# Replacing residues in a minibinder against PaaD

The target is the phenylacetic acid degradation protein PaaD from Sulfobacillus.

Target sequence: MSEESRDIFGEELGIIIDKAEPGQVIAHLSIAEKHLNQHGTAHGGVIFTLADAVFARASNIHGIPAVALDTSMTFIRAARSGETLYAYCQEAALRRRVAVYTVEIKSQDQLVALFRGTVFRIPPEGETKAGTHN

Starting binder sequence: MSEAERLFAEIERLIAQVLEAVGEAPDGEPEDYSAMARLLRRARAALEAGDEAFLRNKVEVLERILRLFQNS

Predicted structure:
């Protein structure tokens, strides 16, 4: 990991990137006691962090600066200690200024959560018309 | 003026600057305007709900976008 930006928070949680290529990023997280809420299920914030990690990686893999405009998440099923969550990020749209990503989070091939994120992309100055509204 | 109102006015001002920095799109109705319009609709909903944290976050997002235009 030379000069690549690192997600220290995700690494501290135990998030492992399994695959990262344009249009597809896959990661996993093994749920342990430190991830649980008082009811014995994974904290929603942990699940969100896993989704956000693959979203961030996917949106930045093209080498174009990208800023998250919005994200949303729907929680479908609880996850418990001993489960391994897999996050599958797909590039749903890639345009000059906007990209949209979906993330499916699964345990044993069952859906745990759905995530969608949108980024604003800022291509190099030479690829963008200069503003001329005097 | 409430803090939410102040933050919303700032968001409106920053969106105008982003759109100016983007400039004219080469191929018609640009996706850039669509993304900013959606952001503005979400910010208006947050204003109505008094959600200052959301509004502050979007100010920061827009400021980051403008800084990147200056560096690109």
């Amino acid at each position: 990991m030379s000069e690549e930006s690192r997600d220290i928070f995700g690494e501290e949680l135990g998030i492992i990137i399994d695959k990262a290529e344009p249009g597809q990023v896959i990661a996993h997280l093994s749920i342990a006691e430190k991830h649980l809420n008082q009811h014995g299920t994974a904290h929603g914030g942990v699940i969100f962090t896993l989704a956000d990690a693959v979203f961030a990686r996917a949106s930045n893999i093209h080498g174009i600066p990208a800023v998250a405009l919005d994200t949303s998440m729907t929680f479908i099923r609880a996850a418990r200690s001993g489960e391994t969550l897999y996050a599958y990020c797909q590039e749903a749209a890639l345009r000059r200024r906007v990209a949209v990503y979906t993330v499916e989070i699964k345990s044993q091939d069952q859906l745990v959560a759905l995530f969608r994120g949108t980024v604003f992309r800022i291509p190099p100055e030479g690829e963008t018309k200069a503003g001329t509204h005097n | 003026m409430s803090e939410a109102e102040r933050l919303f006015a700032e968001i409106e001002r920053l969106i105008a600057q982003v759109l100016e920095a983007v400039g004219e799109a080469p191929d018609g109705e640009p996706e850039d305007y669509s993304a900013m319009a959606r952001l503005l609709r979400r910010a208006r909903a947050a204003l109505e709900a008094g959600d200052e944290a959301f509004l502050r976050n979007k100010v920061e997002v827009l400021e980051r976008i403008l800084r990147l235009f200056q560096n690109s």

All structures and binding effects described here are computed predictions, not measurements.

## Round 1: p.Glu31Asn/p.Arg38Lys

The predicted consequence of p.Glu31Asn/p.Arg38Lys for complex formation is no real difference from the starting design. Binder Glu31, on helix 2, pairs with target Arg95, rests against target Val98 and hydrogen-bonds to the backbone of target Arg97. The shorter, neutral asparagine keeps none of this. Two other salt bridges also go, from binder position 38 to target Asp70 and from binder Asp32 to target Arg97. These charge pairs may contribute little here, perhaps because water competes for them. The starting sequence remains the working design.

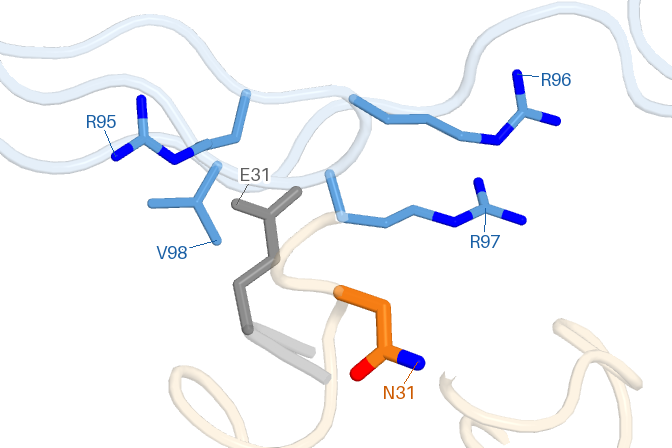
Close-up of p.Glu31Asn, with the old side chain gray, the new one orange, and target Arg95, Arg96, Arg97 and Val98 blue. In every panel, a dashed line is a polar contact in that particular model; the text counts only contacts that most of the models share.

## Round 2: p.Arg38His

The replacement p.Arg38His likely makes binding neither tighter nor looser. Binder Arg38 forms a salt bridge with target Asp70 but also sits near the positive target Arg116, whereas histidine only grazes the aspartate. Losing an attraction and a repulsion together may roughly cancel. The working design is unchanged.

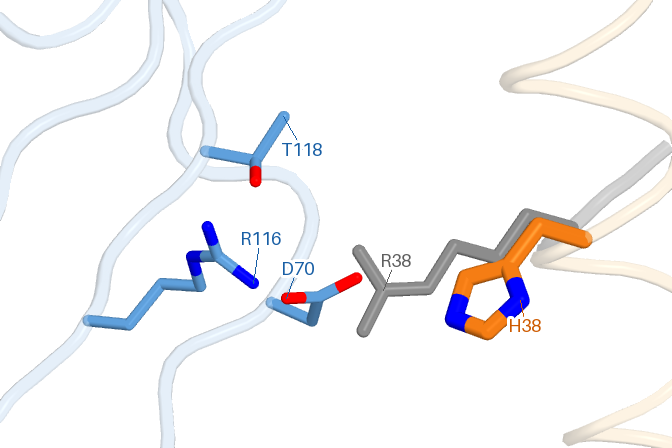
Close-up of p.Arg38His with target Asp70, Arg116 and Thr118.

## Round 3: p.Ala21Val/p.Lys58Glu

The p.Ala21Val/p.Lys58Glu variant is predicted to bind worse and is dropped. Binder Ala21 has no lasting target contact, while binder Lys58, on helix 3, hydrogen-bonds to the backbone of target Leu69. A glutamate side chain cannot donate that bond and might repel target Asp70. However, the variant cannot be placed reliably, and either replacement could be responsible.

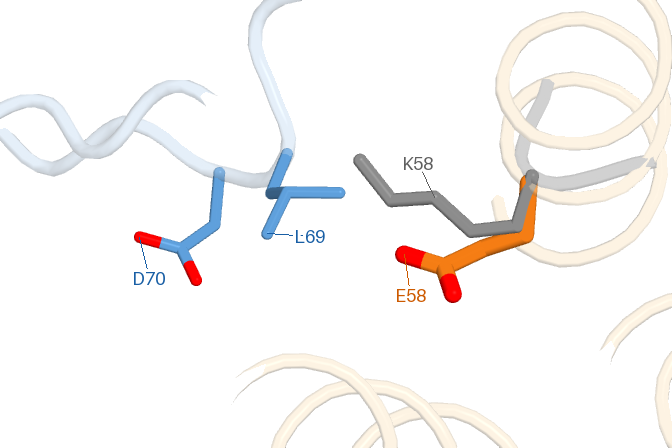
Close-up of p.Lys58Glu, laid onto the earlier design's pose, with target Leu69 and Asp70.

## Round 4: p.Glu24Met/p.Arg42Tyr

For p.Glu24Met/p.Arg42Tyr, the computed effect on complex formation is a loss. Binder Glu24 has no steady partner on the target, but binder Arg42, on helix 2, pairs with target Asp70. Neutral tyrosine cannot make that salt bridge, a plausible cost, although there is no dependable model of the new complex to check. Neither replacement is kept.

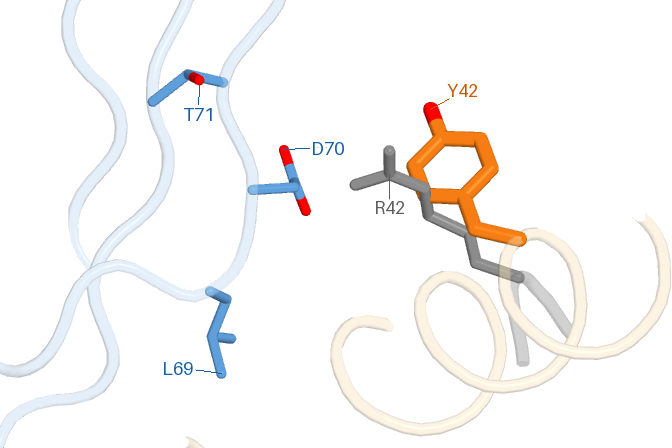
Close-up of p.Arg42Tyr with target Leu69, Asp70 and Thr71.

## Round 5: p.Glu31Lys/p.Arg38Tyr

With p.Glu31Lys/p.Arg38Tyr, binding is expected to be about as tight as in the working design, which stays. Binder Lys31 gives up the glutamate's contacts, while binder Tyr38 lies against target Asp70 and hydrogen-bonds to it. The binder shifts: its Lys58 now pairs with target Asp70 and its Val61 meets target Leu69, while its Asp32 leaves target Arg97 and its Ile65 leaves target Ile122. The new contacts seem to offset the lost ones.

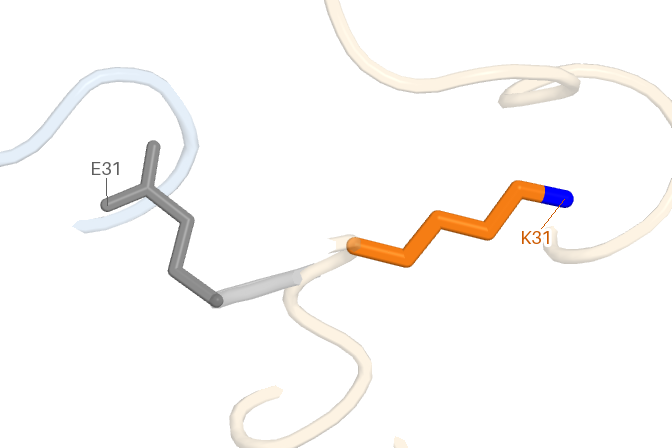
Close-up of p.Glu31Lys, with the old binder laid onto the new pose and no target residue near enough to draw.

## Round 6: p.Leu39Phe/p.Arg42Met

The prediction for p.Leu39Phe/p.Arg42Met is weaker binding, so the pair is discarded. Binder Leu39 makes no steady target contact, and methionine cannot reproduce the charge pair between binder Arg42 and target Asp70. A second setback on removing this arginine suggests that it matters. Still, the variant's placement is uncertain, and the bulky phenylalanine could also be at fault.

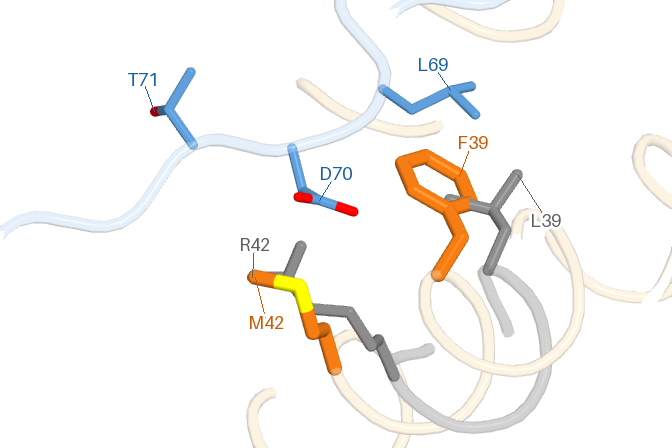
Close-up of p.Leu39Phe/p.Arg42Met with target Leu69, Asp70 and Thr71.

## Round 7: p.Ala35Val/p.Phe69Met

The modelled consequence of p.Ala35Val/p.Phe69Met is a gain in binding, and both enter the working design. Binder Ala35, on helix 2, hardly reaches Leu69, Val98 and Phe120 on the target's strands. Valine settles against all three, plausibly burying more nonpolar surface.

At binder position 69, methionine retains the contact with target Ile122 but gives up the ring's contacts with target Arg97 and Phe120. Elsewhere, binder Val22 meets target Arg97, binder Arg38 loses its bridge to target Asp70, and binder Leu68 leaves target Pro65. Neither replacement can be credited alone.

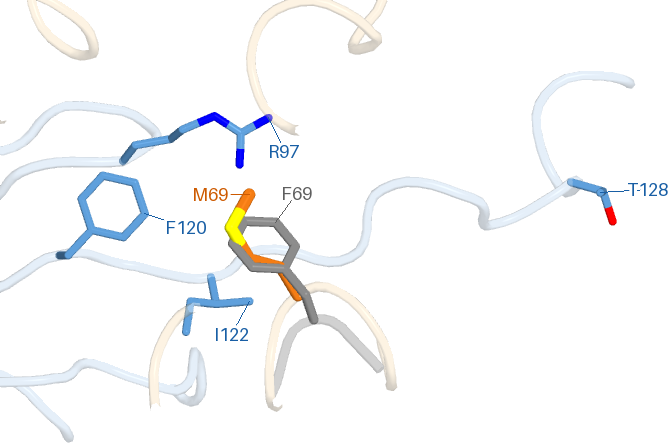
Close-up of p.Phe69Met with target Arg97, Phe120, Ile122 and Thr128.

## Round 8: p.Val22Tyr/p.Ile65His

The pair p.Val22Tyr/p.Ile65His likely makes a far looser binder and is rejected. Binder Val22 touches target Arg97, and binder Ile65, on helix 3, covers target Val67 and Phe120. Polar histidine may suit that greasy surface poorly, and tyrosine may crowd the arginine. No trustworthy bound arrangement emerges to distinguish these possibilities.

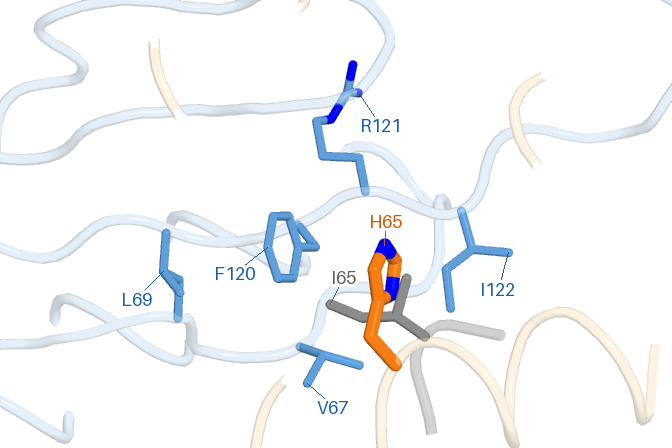
Close-up of p.Ile65His with target Val67, Leu69, Phe120, Arg121 and Ile122.

## Round 9: p.Ile65Val

The p.Ile65Val variant is predicted to bind about the same. Valine is a carbon smaller but still branched and nonpolar, and it still rests on target Val67 and Phe120. That shared character appears sufficient. The working design keeps isoleucine.

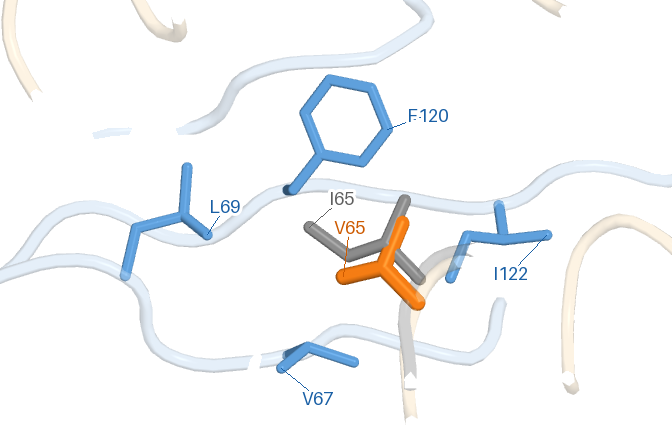
Close-up of p.Ile65Val with target Val67, Leu69, Phe120 and Ile122.

## Round 10: p.Glu31Asp

For complex formation, p.Glu31Asp makes no appreciable computed difference and is not adopted. The shorter acid preserves the salt bridge with target Arg95 and also touches target Val98, while binder Val22 loses contact with target Arg97. This fits the tolerance already seen at binder position 31.

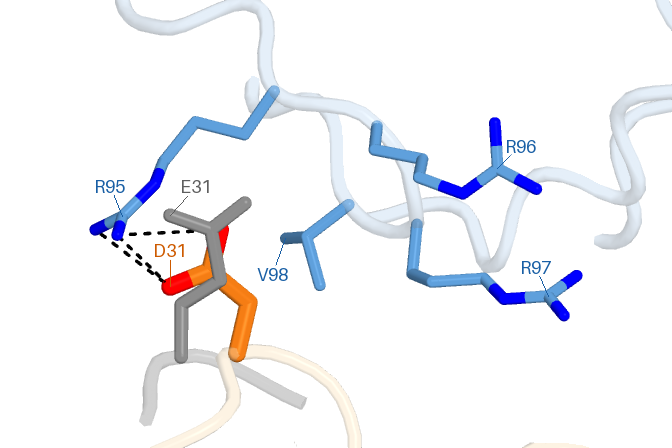
Close-up of p.Glu31Asp with target Arg95, Arg96, Arg97 and Val98.

## Round 11: p.Lys58Phe/p.Met69Leu

Relative to the working design, p.Lys58Phe/p.Met69Leu is expected to loosen binding and is set aside. Binder Phe58 loses the lysine's hydrogen bond to the backbone of target Leu69 and finds no substitute. At binder position 69, leucine touches target Ile122 just as methionine does. The missing lysine is therefore the likelier cause, consistent with round 3, though neither round isolates it.

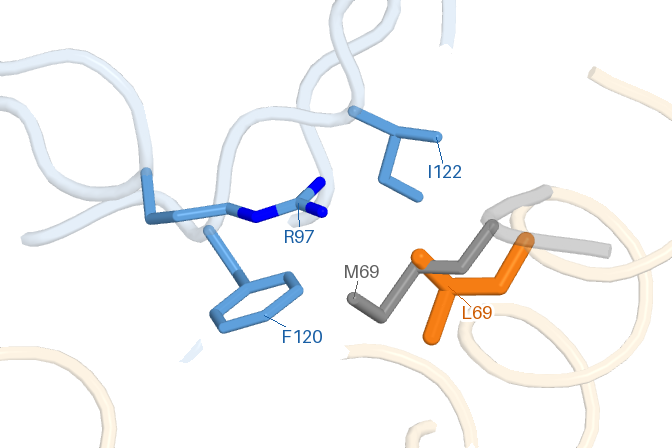
Close-up of p.Met69Leu with target Arg97, Phe120 and Ile122.

## Round 12: p.Val61Ala

The p.Val61Ala variant is predicted to bind better and becomes the working design. Binder Val61, on helix 3, only skims target Val67, Ala68 and Leu69, and alanine skims the first two. The larger changes lie elsewhere: binder Asp27 pairs with target Arg97 and binder Leu68 regains target Pro65, although binder Val22 leaves target Arg97 and binder Arg38 approaches the like-charged target Arg116. A smaller side chain may let the helix sit more comfortably against the strand.

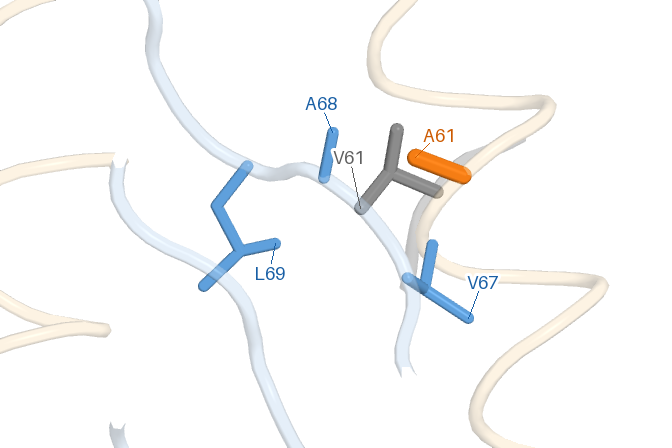
Close-up of p.Val61Ala with target Val67, Ala68 and Leu69.

## Round 13: p.Ala21Leu/p.Glu63Gln

The computed effect of p.Ala21Leu/p.Glu63Gln on complex formation is a gain, and both are carried forward. Binder positions 21, on helix 1, and 63, on helix 3, have no steady target contact before or after, so the contacts do not explain the result. Altered packing or charge within the binder is a possibility.

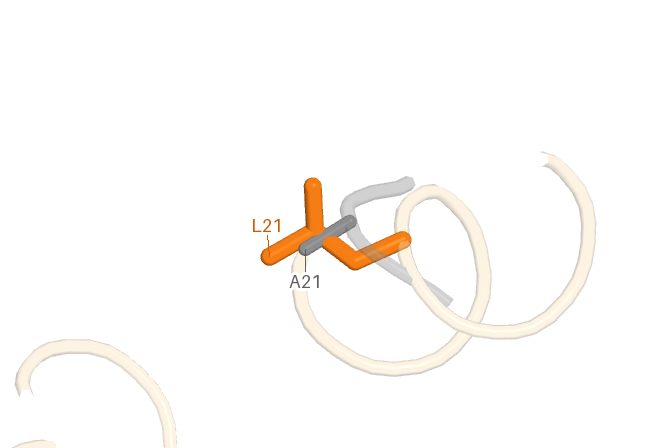
Close-up of p.Ala21Leu, with no target residue near enough to draw.

## Round 14: p.Glu29Asp/p.Val35Tyr

Together, p.Glu29Asp/p.Val35Tyr likely make binding much looser, and neither is kept. Binder Tyr35 still meets target Leu69 and Val98 but exchanges target Phe120 for Thr118, suggesting that the ring is too large for the valine's seat. In the binder's loop, Asp29 gains a salt bridge with target Arg95 and Asp27 touches target Lys129. Meanwhile, binder Asp27 and Asp32 both lose their bridges to target Arg97, and binder Glu31 leaves target Val98.

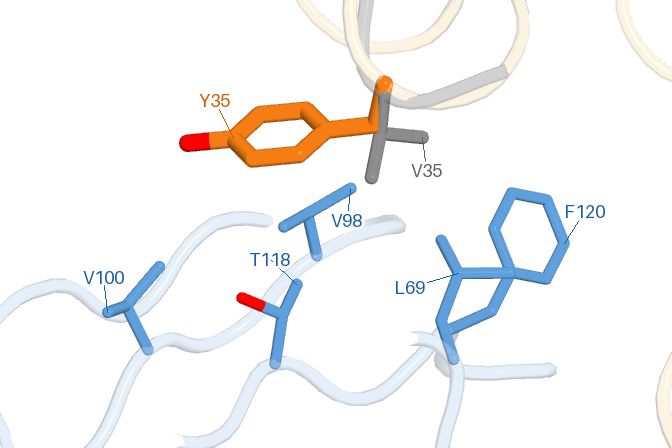
Close-up of p.Val35Tyr with target Leu69, Val98, Val100, Thr118 and Phe120.

## Round 15: p.Val35Asn/p.Ala61Asn

The prediction for p.Val35Asn/p.Ala61Asn is far worse binding, so the working design stands. Binder Asn35 loses target Leu69 and Phe120 and only brushes target Val98, which binder Glu31 also releases. Binder Asn61 gains contact with target Val67 and a hydrogen bond to the backbone of target Ala68. That bond may not repay the cost of putting polar amides against a largely nonpolar surface.

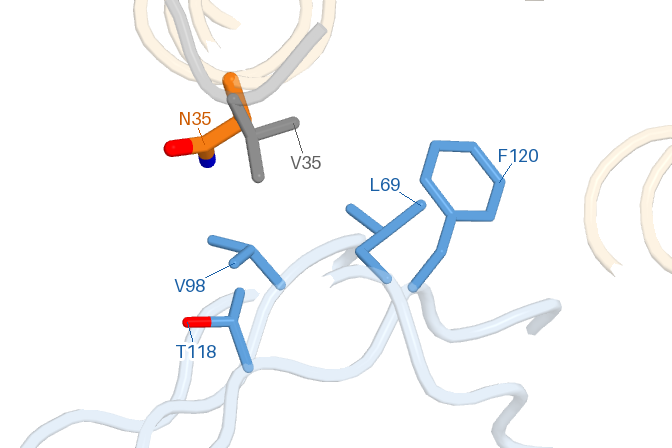
Close-up of p.Val35Asn with target Leu69, Val98, Thr118 and Phe120.

## Round 16: p.Pro26Gly/p.Arg38His

For p.Pro26Gly/p.Arg38His, the modelled result is a gain in binding, and both join the working design. Binder loop position 26 has no steady target contact either way, and histidine, like the arginine before it, merely grazes target Asp70. Binder Val22 regains target Arg97, while binder Arg42 stops packing against target Asp70 but keeps its salt bridge.

Histidine alone makes little difference in round 2, so a more flexible loop is a tempting explanation. The surrounding sequence has since changed, however, leaving the credit uncertain.

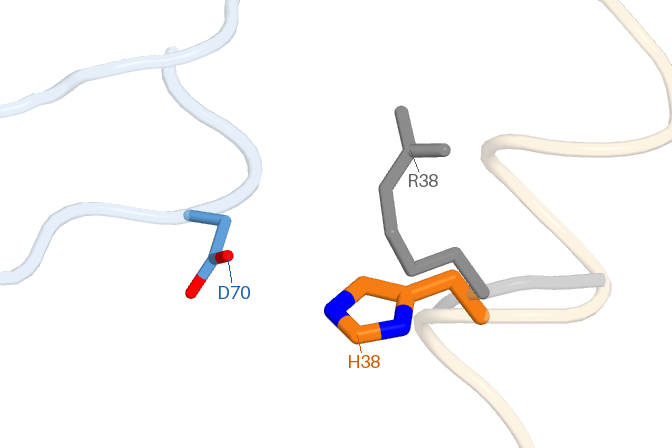
Close-up of p.Arg38His with target Asp70.

## Round 17: p.Glu31Arg/p.Met36Ser

The pair p.Glu31Arg/p.Met36Ser is expected to give a much looser binder and is dropped. Binder Arg31 puts a positive charge beside target Arg95, the glutamate's former partner. Small, polar Ser36 on the binder loses the methionine's hold on target Leu69 and Phe120. Binder Val35 also leaves target Phe120, binder Leu68 leaves target Pro65, and binder Asp32 loses its bridge to target Arg97. Because round 5 tolerates lysine at binder position 31, lost nonpolar packing seems a stronger explanation than charge reversal alone.

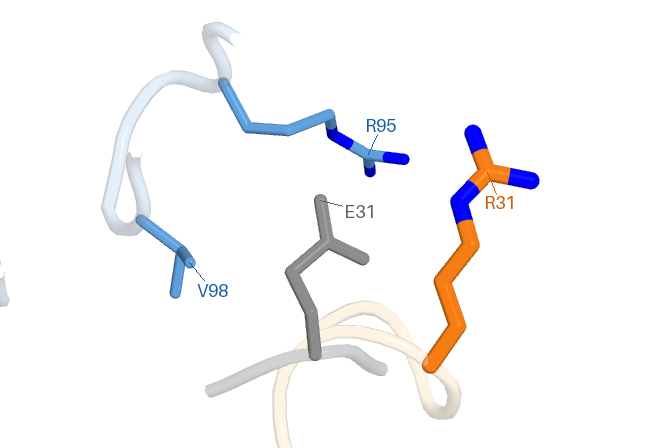
Close-up of p.Glu31Arg with target Arg95 and Val98.

## Round 18: p.Glu29Asp/p.Ile65Ala

The p.Glu29Asp/p.Ile65Ala variant is predicted to bind far worse and is discarded. Binder Ile65 spans target Val67, Leu69 and Phe120, whereas alanine reaches only the first. Binder Asp29 has no lasting contact, and binder Val22, Glu31 and Asp32 lose interactions around target Arg97 and Val98. New contacts from binder Val35 to target Thr118 and binder Met69 to target Phe120 apparently cannot compensate. A gap over the nonpolar surface is a plausible cause, but p.Glu29Asp also accompanies the large loss in round 14.

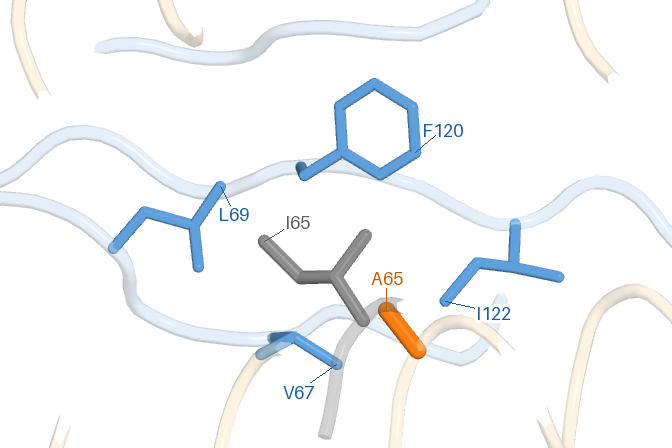
Close-up of p.Ile65Ala with target Val67, Leu69, Phe120 and Ile122.

## Round 19: p.Val35Ala/p.Arg64Glu

The computed consequence of p.Val35Ala/p.Arg64Glu is essentially no difference in binding, and the working design stays. Binder Ala35 loses target Phe120 and only brushes target Leu69 and Val98. Binder position 64 leans on target Val67 with either charge, presumably through its carbon chain. Either valine matters less than its contacts suggest, or the glutamate offsets its removal.

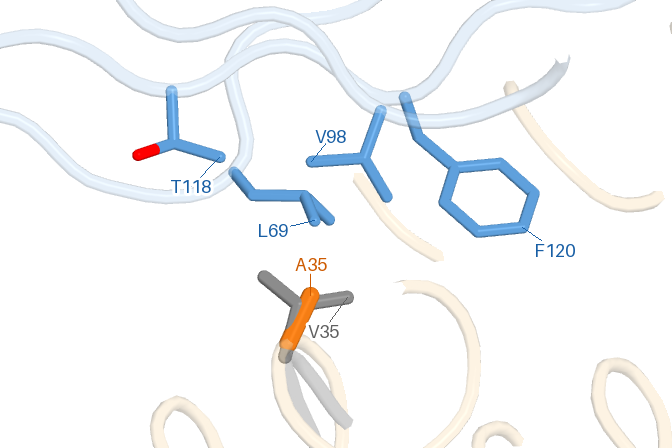
Close-up of p.Val35Ala with target Leu69, Val98, Thr118 and Phe120.

## The final design

The best design is the one from round 16, predicted to bind far better than the start. It carries p.Ala21Leu/p.Pro26Gly/p.Ala35Val/p.Arg38His/p.Val61Ala/p.Glu63Gln/p.Phe69Met.

Final binder sequence: MSEAERLFAEIERLIAQVLELVGEAGDGEPEDYSVMAHLLRRARAALEAGDEAFLRNKVEALQRILRLMQNS

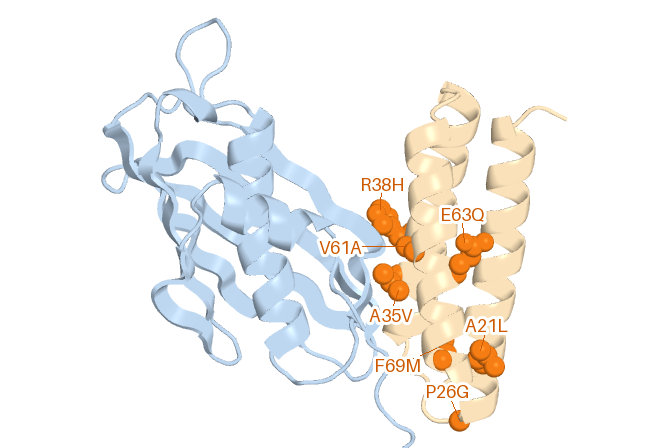
The whole final complex, with the target pale blue, the binder pale orange, and side chains that differ from the start as orange spheres.

## What this target wants from a binder

The predictions favor nonpolar side chains of moderate size over target Val67, Leu69, Val98 and Phe120: isoleucine or valine at binder position 65, methionine at 36, and valine at 35, where alanine can also serve. Alanine is preferred to valine at binder position 61. Binder Val18 adds contact with target Phe120, while binder Leu68 and Met69 between them cover target Pro65 and Ile122.

Around this patch, the predictions favor keeping binder Arg42 opposite target Asp70 and binder Lys58 at the backbone of target Leu69, though both are tested only in paired replacements. Binder Asp27, Glu31 and Asp32 complement the target's Arg95 to Arg97 loop, but binder position 31 accepts several residues, as does 38. Binder Leu21, Gly26 and Gln63 accompany predicted gains without steady target contact.

The variants to avoid, on these predictions, put tyrosine or asparagine at binder position 35, serine at 36, or histidine or alanine at 65. Each comes with a second replacement, but every large predicted loss includes a change in size or polarity over the target's nonpolar patch.